Edits to an antibody Fv modelled against arsenate reductase

The target was arsenate reductase from a Planctomycetota bacterium.

Target sequence: MSAVKLYVKSGCATSKKAVAYLEKKQIEFEPVDIMSSPPAKKLLEKAVDATDPKGAFNKRSKGYKEQDIANAEFKTKKEVVDLLRANPDMIRRPLLARGEKAILGFDEADYATFLR

Starting Fv, with the heavy chain (HC) and light chain (LC) each numbered sequentially: VH: EVQLQESGPSLVKPSQTLSLTCSVTGDSVTNGSWSWIRKFPGNKLEYMGYIFIDGSTYYHPSLKSRISITRDTSKNQYYLQLNSVTTEDTATYYCASYTGEVWGAGTTVTVSS VL: DIVLTQSPATLSVTPGDSVSLSCRASQSIVDFLHWYQQKSHESPRLLIKYADERLSGIPSRFSGSGSGTDFTLSINSVETEDFGMYFCQQSFSHPRTFGGGTKLEIK

The predicted pose of the binder on its target:
């Protein structure tokens, strides 16, 4: 059975909501510090939605504002993944992973489906 | 309200097996994850291991060869066995919920010939 | 194993003083750091979980802060019932570990 991993950052309210959900459901997970151990390229590729690639960004990050991601155009998922790998603070968190599958952000219905 | 209570011997001879029981009240032992923790003379605390809700266990690497944690649903208890004890195992032993929100009162175990 | 180093080993204070207790982790534990109080002849009592989340029933004079490797428990206006041992504990990596403790005692 593949271990459940949760990529988190300190002070992130959404990461805290995900942790609280996993604890309430008594689901064992491995927390990973997203800044020091960012998700692998392959894992991010699974998490990024090609129909809404900007949804993978942390809109509050300094890099999001400095690189004007709100107005950026991305033609491929690879462009987004490469940018996020180079700038881990721009990755929307938390990232929930099991095996080769991953989802970004926290939504109770999505978590229930993913962890079934 | 969940409550935990340790029971077992207060004195164990070197080379023997230490066996402790934690009685759980207020919830089923299978509805939670549970820990054994010990406090050495000198105020050092150590997690010995846990039994998770699915019945799987994790043991501190230094104890792995001689520790066992099990549970009994019918008695609503979980247990610690520590084989081949030495005087270095003298401590106060606590059962506790995995979250650390509920603790037993603790039981002092002395290992001495 | 993740080592938690608490300092100072002892704090001697007068009731009404405000104090800060330090816990430093040997590697980043994000905010997976918890604080316990243990008074003489009592079991440990969880005060703060996840660096800054005070448990129900814990007085508001207790607060936690920090992330990564450096964490602080603050007690604003120490009361006589606050004297005892304080331990930090991490749940980021197995085995879960405790710090060595800080003794809060009357001056």
């Amino acid at each position: 059975m593949s271990a459940v991993k949760l990529y988190v950052k300190s002070g992130c309210a959404t990461s805290k909501k995900a942790v609280a959900y996993l604890e309430k459901k008594q689901i064992e997970f491995e927390p990973v510090d997203i800044m020091s151990s960012p998700p692998a390229k392959k894992l991010l590729e699974k998490a990024v939605d090609a129909t809404d690639p900007k949804g993978a960004f942390n809109k509050r990050s300094k890099g999001y504002k400095e690189q004007d991601i709100a107005n950026a155009e991305f033609k491929t998922k690879k462009e987004v993944v490469d940018l996020l790998r180079a700038n881990p603070d721009m990755i929307r968190r938390p990232l929930l992973a099991r095996g080769e599958k991953a989802i970004l952000g926290f939504d109770e219905a999505d978590y229930a489906t993913f962890l079934r | 309200e969940v409550q935990l209570q340790e029971s077992g011997p207060s004195l164990v001879k070197p080379s023997q097996t230490l066996s402790l029981t934690c009685s759980v009240t207020g919830d089923s032992v299978t509805n939670g994850s549970w820990s054994w923790i010990r406090k050495f003379p000198g105020n050092k605390l150590e997690y010995m291991g846990y039994i998770f809700i699915d019945g799987s266990t994790y043991y501190h690497p230094s104890l792995k060869s001689r520790i066992s944690i099990t549970r009994d649903t019918s008695k609503n208890q979980y247990y610690l066995q520590l084989n081949s004890v030495t005087t270095e195992d003298t401590a106060t032993y606590y059962c506790a919920s995995y979250t650390g929100e509920v603790w037993g009162a603790g039981t002092t175990v002395t290992v001495s010939s | 194993d993740i080592v938690l180093t608490q300092s100072p080993a002892t704090l001697s204070v007068t009731p009404g003083d405000s104090v800060s207790l330090s816990c430093r982790a040997s590697q980043s534990i994000v905010d997976f750091l918890h604080w316990y109080q243990q008074k003489s002849h009592e079991s440990p009592r969880l005060l703060i979980k996840y660096a800054d989340e005070r448990l129900s029933g814990i007085p508001s004079r207790f607060s936690g802060s920090g992330s990564g490797t450096d964490f602080t428990l603050s007690i604003n206006s120490v009361e006589t019932e606050d004297f005892g041992m304080y331990f930090c504990q991490q749940s980021f990596s197995h085995p879960r570990t405790f710090g060595g403790g800080t003794k809060l005692e009357i001056k």

All structures and binding effects described here were computed, and none should be taken as an experimental measurement.

Mutant 1. Relative to the starting design, LC S28D made the predicted interaction with the target much weaker. In CDR-L1, the serine had formed a hydrogen bond with target D33, whereas the mutant could not be placed reliably on the target. Repulsion between neighbouring carboxylates was a likely cause. The starting design was retained.

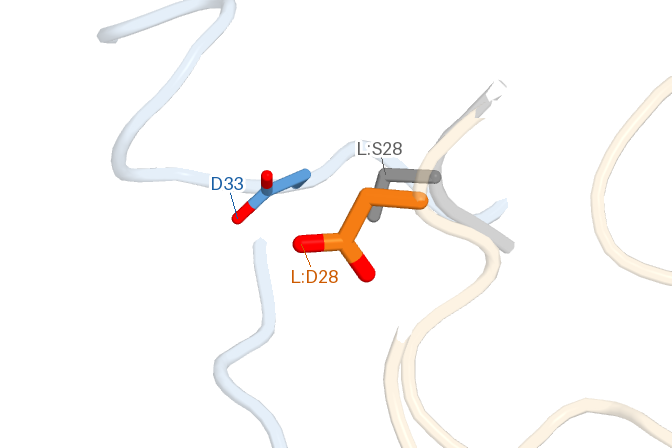
LC S28D near target D33, with the old side chain in gray, the new one in orange and the target in blue. In every panel, a dashed line is a polar contact in that particular model; only those that persist from model to model count as bonds in the text.

Mutant 2. LC H94Y, in CDR-L3, gave a worse predicted binder than the starting design. Histidine and tyrosine both formed a hydrogen bond with target E28, so the contacts did not explain the difference. The edit was dropped.

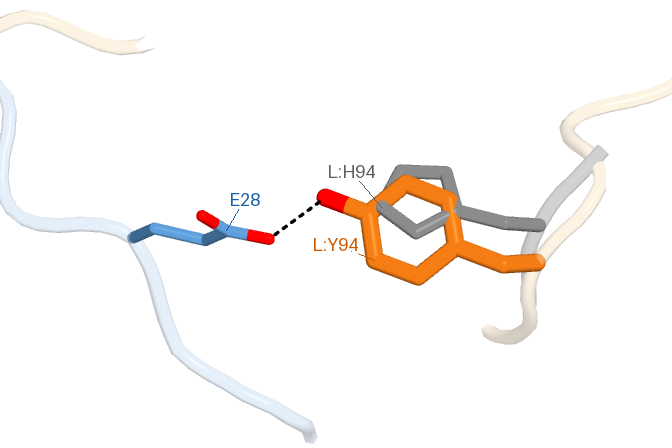
LC H94Y beside target E28.

Mutant 3. For LC D52Y with LC E53R, both in CDR-L2, the computed change in binding was a large decrease. LC D52 had formed a salt bridge with target K16, which LC E53 only grazed, and the mutant yielded no dependable model of the complex. Removing both acids and placing an arginine near a lysine probably spoiled the charge match, although the edits were not tested separately. Neither was kept.

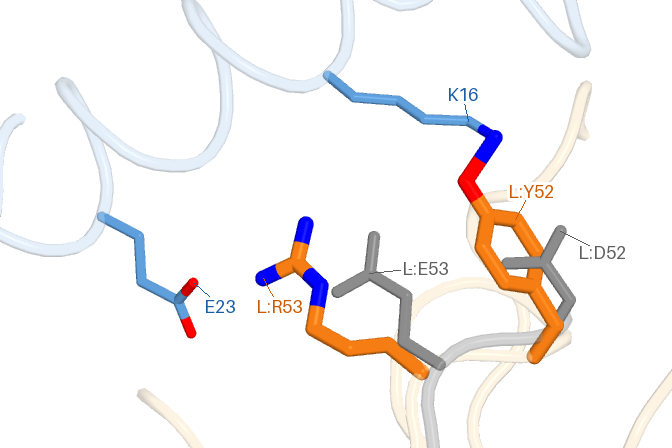
LC D52Y and LC E53R with target K16 and E23.

Mutant 4. The LC F92W substitution in CDR-L3 reduced predicted affinity for the target. Phenylalanine had rested against target P31, and the larger indole also reached target V8, V32 and D33, while LC S28 lost its hydrogen bond to target D33. The wider coverage may have come at the cost of a poorer fit against these strands. The starting design remained the best design so far.

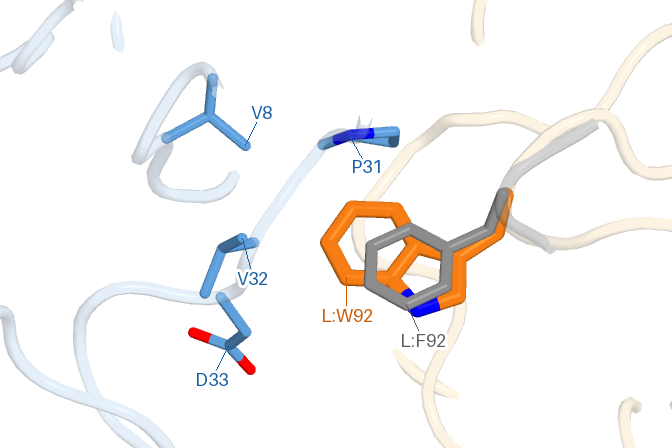
LC F92W with target V8, P31, V32 and D33.

Mutant 5. Combining LC Y50Q and LC E53M in CDR-L2 brought a gain in modelled complex formation. The tyrosine had lain against target V19 and E23 and formed a hydrogen bond with the latter. Glutamine instead contacted target K16 and V19, with a hydrogen bond from its own backbone to K16, and methionine lay along that lysine, which the glutamate had hardly reached. Elsewhere, framework residue LC K49 gained a salt bridge with target E23, and LC F32 gained contact with target V8 and V19. Hydrogen bonds were lost between LC S28 and target D33 and between the HC N31 backbone and target Q26. These flexible side chains may have let the light chain settle closer to the target helix, but their shares were not resolved here. Both edits were carried forward.

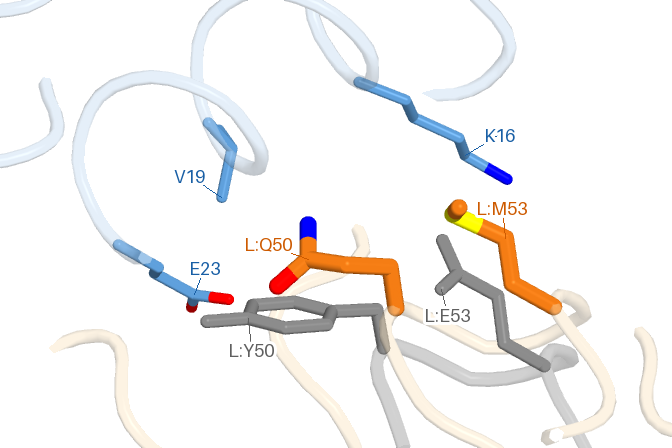
LC Y50Q and LC E53M with target K16, V19 and E23.

Mutant 6. Compared with mutant 5, HC N31F in CDR-H1 left the predicted interaction far weaker. Both side chains made only glancing contact with target Q26, and LC V30 lost contact with target V8. These small changes did not account for so large an effect. The edit was discarded.

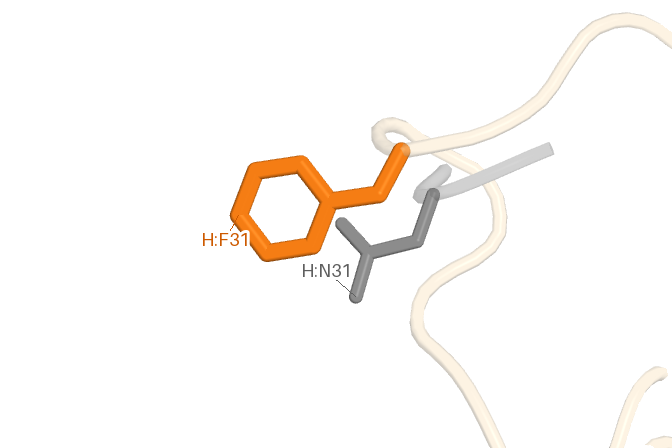
HC N31F, with no target residue near enough to be drawn.

Mutant 7. HC G32K, in CDR-H1, produced a better predicted binder than mutant 5. Glycine had scarcely reached target Q26, whereas lysine lay against it. Across the interface, LC D31 gained a hydrogen bond to the backbone of target G11 and closer contact with target K16. The long side chain presumably filled space beside the Q26 loop and may have steadied the whole Fv. This mutant became the best design so far.

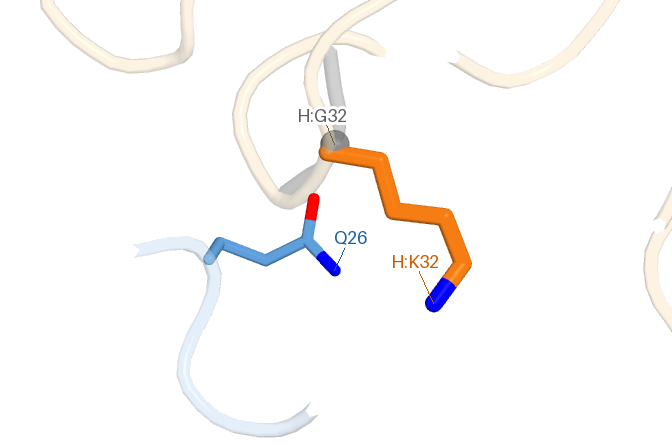
HC G32K beside target Q26.

Mutant 8. With the reversion LC Q50Y, computed binding fell sharply from that of mutant 7. Tyrosine kept the contact with target V19 but lacked the backbone hydrogen bond to target K16. The LC D31 salt bridge and LC M53 contact with that lysine were also lost, as was the LC F32 contact with target V8, although LC S28 regained its hydrogen bond to target D33. This single edit showed that glutamine mattered in this background, possibly because the rigid ring hindered its neighbours from gathering around the lysine. LC Q50 was retained.

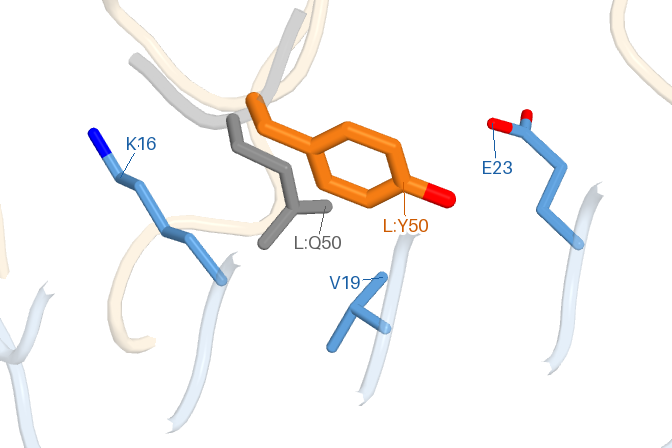
LC Q50Y with target K16, V19 and E23.

Mutant 9. The paired substitutions LC D31Y and LC Q50Y greatly reduced predicted affinity. In CDR-L1, the aspartate had contacted target S10 and K16, formed a hydrogen bond with the target G11 backbone and made a salt bridge with K16. Its replacement lay against target S15, K16 and V19, with hydrogen bonds to S15 and the backbone of S15 and K16. LC Y50 kept the backbone hydrogen bond to target K16 and touched target V19 and E23, while LC M53 lost contact with the lysine. The new contacts apparently could not offset those given up, and both edits were dropped.

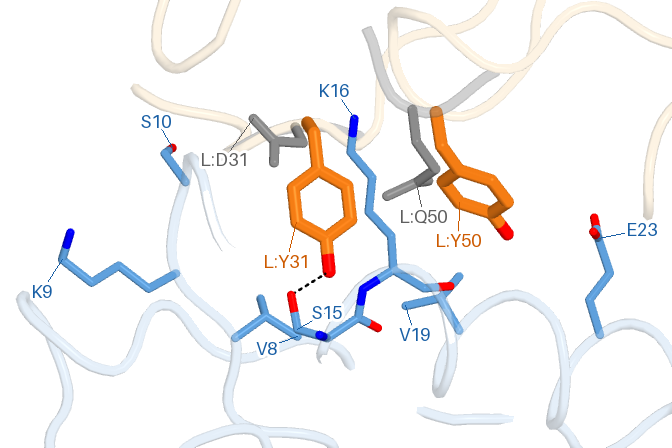
LC D31Y and LC Q50Y with target V8, K9, S10, S15, K16, V19 and E23.

Mutant 10. LC D31Y alone led to a large loss in modelled complex formation. The tyrosine contacted target V8, S15 and K16 and made the same hydrogen bonds as in mutant 9, again giving up the salt bridge and the contacts with target S10 and G11. A short, charged side chain therefore seemed better suited to linking this loop with the helix. Mutant 7 remained the best design so far.

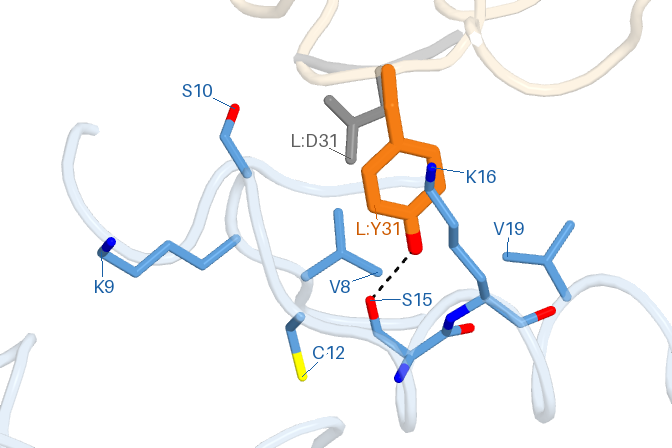
LC D31Y with target V8, K9, S10, C12, S15, K16 and V19.

Mutant 11. Relative to mutant 7, HC N31K made the predicted interaction neither appreciably stronger nor weaker. Lysine, like asparagine, only brushed target Q26. Taken with mutant 6, this suggested a peripheral position that tolerated polar side chains better than a hydrophobic ring. The edit was not adopted.

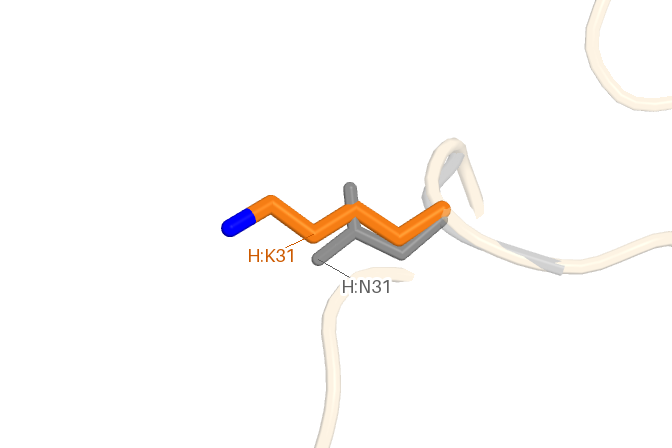
HC N31K, shown without target residues because none lay close enough.

Mutant 12. HC T99N with the reversion LC M53E gave a worse predicted binder. In CDR-H3, threonine had rested against target E23, but asparagine made no lasting contact with the target. Glutamate only skimmed target K16, where methionine had lain along it. The salt bridges from LC D31 to target K16 and from LC K49 to target E23 also disappeared. A looser hold on the helix was a plausible cause, but it could not be assigned to either edit, and neither was kept.

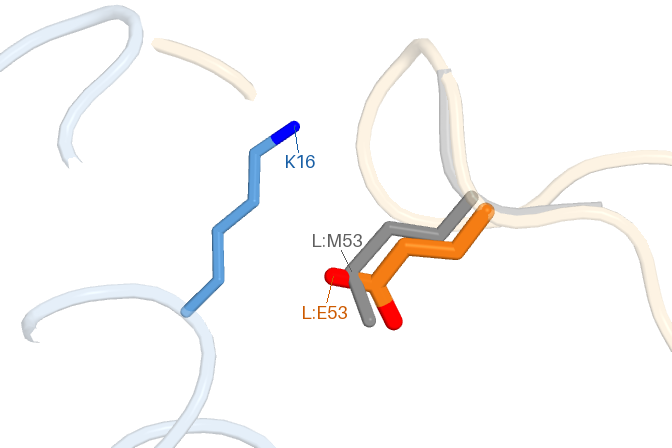
LC M53E beside target K16.

Mutant 13. For HC I53P in CDR-H2 together with LC D52N, the computed change in binding was a steep decrease. Proline preserved the contact that isoleucine had made with target Q26, while asparagine replaced the salt bridge to target K16 with a hydrogen bond. LC D31 lost its close contacts with target S10 and K16 and its hydrogen bond to the target G11 backbone, although the LC V30 backbone gained one to target S10. The missing charge, a proline-constrained loop or both may have been responsible. The pair was discarded.

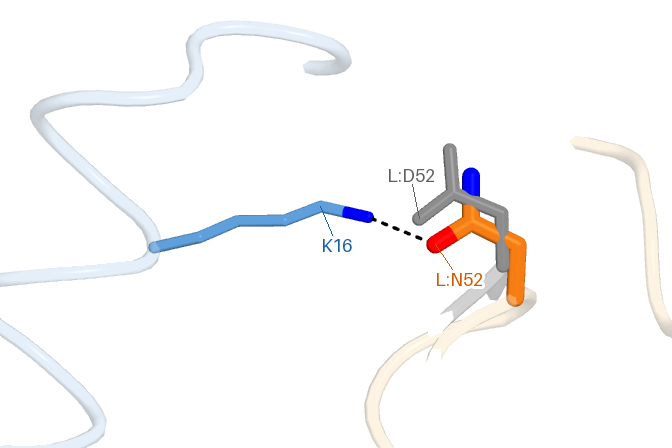
LC D52N beside target K16.

Mutant 14. The substitutions LC F32Y and LC F92L strongly reduced predicted affinity. LC F32, in CDR-L1, had sat against a hydrophobic patch formed by target V8, V19, F29 and P31, with LC F92 also touching P31. The mutant's placement on the target was uncertain. A hydroxyl forced into this patch, or the loss of the neighbouring ring, could have disrupted the fit. Both phenylalanines were retained.

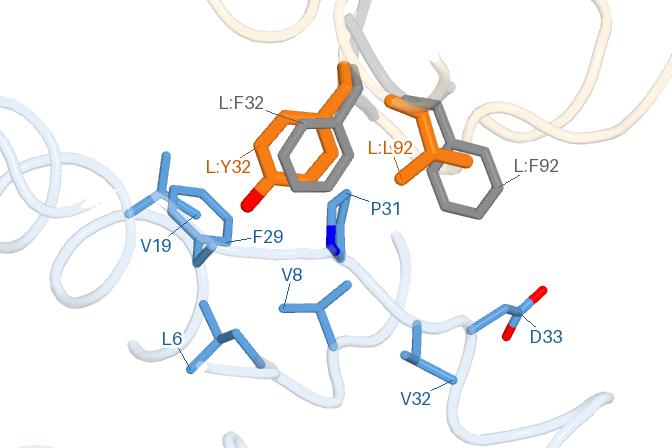
LC F32Y and LC F92L laid onto the earlier design's pose, with target L6, V8, V19, F29, P31, V32 and D33.

Mutant 15. LC F32I caused a large loss in modelled complex formation. Of the patch covered by phenylalanine, isoleucine reached only target P31. LC D31 lost close contact with target K16, although LC Q50 gained a hydrogen bond to that lysine's backbone. Hydrophobicity alone seemed insufficient without the reach of a flat ring. The edit was dropped.

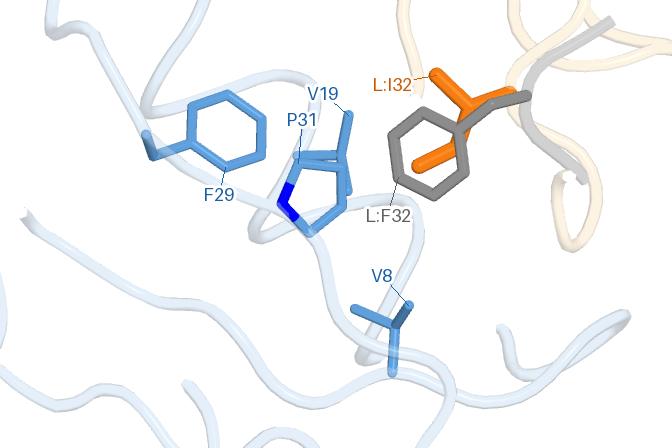
LC F32I with target V8, V19, F29 and P31.

Mutant 16. Against mutant 7, LC F32W made the predicted interaction much weaker. No trustworthy bound arrangement emerged, so the new contacts could not be assessed. The indole was probably too large for the site, which, together with mutants 14 and 15, suggested a close match to the shape of phenylalanine. The best design so far was unchanged.

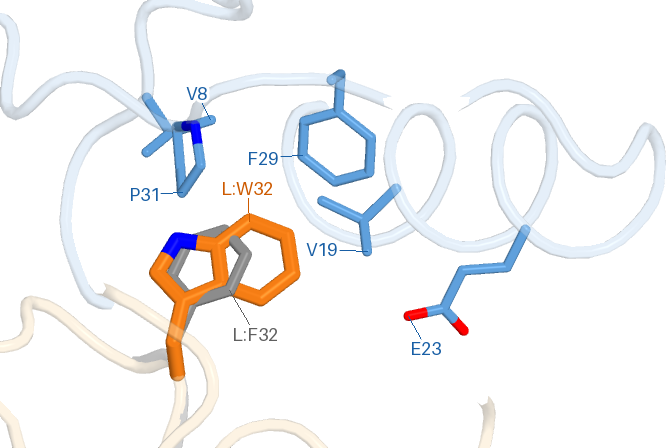
LC F32W laid onto the earlier design's pose, with target V8, V19, E23, F29 and P31.

Mutant 17. HC Y98A combined with LC V30I yielded a worse predicted binder. In CDR-H3, tyrosine had lightly touched target E28, whereas alanine had no persistent target contact. In CDR-L1, isoleucine kept the valine's contacts with target K9, S10 and D33 and added target V8. Removing the ring may have cost support within the Fv, but the contacts did not establish which edit was responsible. Neither was carried forward.

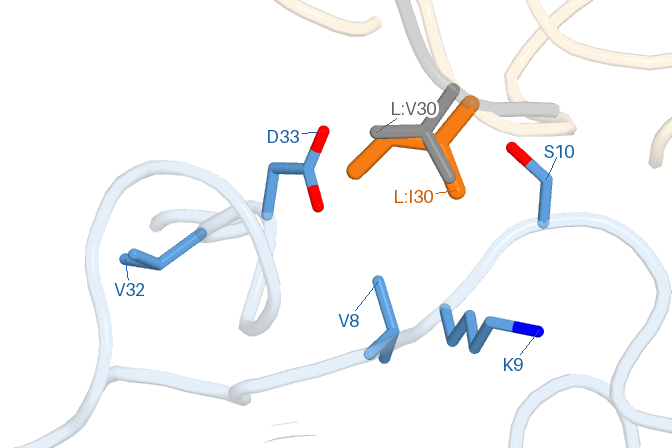
LC V30I with target V8, K9, S10, V32 and D33.

Mutant 18. For HC S33N in CDR-H1, computed binding increased over that of mutant 7. Serine had formed a hydrogen bond with target Q26 through its own backbone. Asparagine preserved this and added a hydrogen bond to the backbone of the same residue, suggesting that its longer amide side chain could reach an available polar group on the loop. The edit was kept.

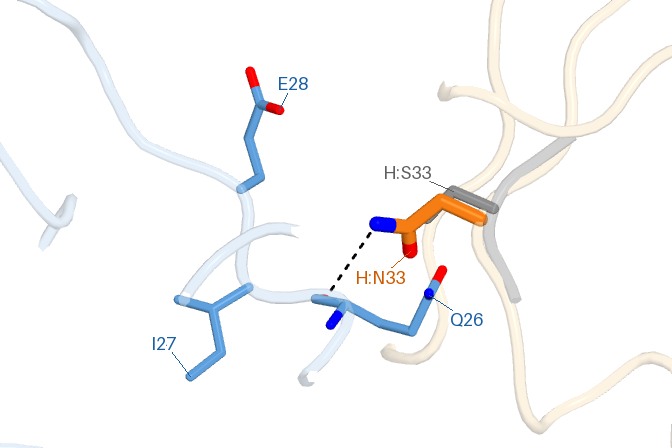
HC S33N with target Q26, I27 and E28.

Mutant 18 was the best design overall. It carried HC G32K, HC S33N, LC Y50Q and LC E53M, had a confidently modelled interface and was predicted to bind far better than the starting design.

Final sequences: VH: EVQLQESGPSLVKPSQTLSLTCSVTGDSVTNKNWSWIRKFPGNKLEYMGYIFIDGSTYYHPSLKSRISITRDTSKNQYYLQLNSVTTEDTATYYCASYTGEVWGAGTTVTVSS VL: DIVLTQSPATLSVTPGDSVSLSCRASQSIVDFLHWYQQKSHESPRLLIKQADMRLSGIPSRFSGSGSGTDFTLSINSVETEDFGMYFCQQSFSHPRTFGGGTKLEIK

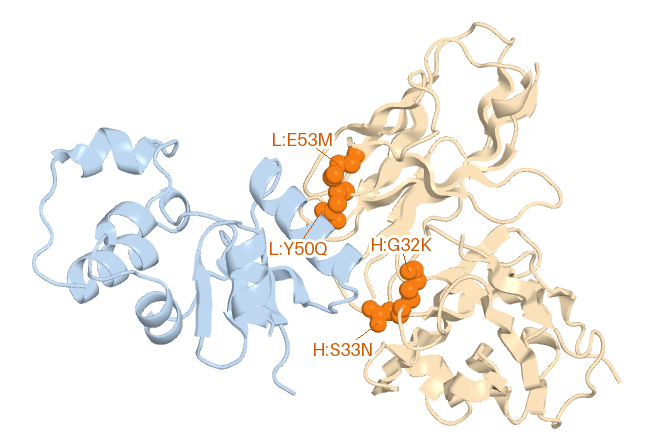
The final complex, with the target in pale blue, the binder in pale orange and side chains differing from the start as orange spheres.

Overall, the predictions favored a phenylalanine at LC 32 against target V8, V19, F29 and P31, flanked by LC F92. Around target K16, they favored acids at LC 31 and 52, with glutamine at LC 50 and methionine at LC 53 lying along the lysine, although LC 52 and 53 were only ever edited alongside other positions. At target Q26, they favored the long side chain of HC K32 and the hydrogen-bonding amide of HC N33. The final model also placed LC V30 against target V8, K9, S10 and D33, LC K49 and HC T99 against target E23, and HC F52, HC Y98 and LC H94 around target E28.

The predictions disfavored an acid at LC 28 facing target D33, removal of the acids beside target K16, and any tested replacement of LC F32. They also disfavored tyrosine at LC 31, 50 or 94, tryptophan at LC 92 and phenylalanine at HC 31. Larger rings sometimes touched more of the target, but the models preferred side chains that matched its local shape and charge.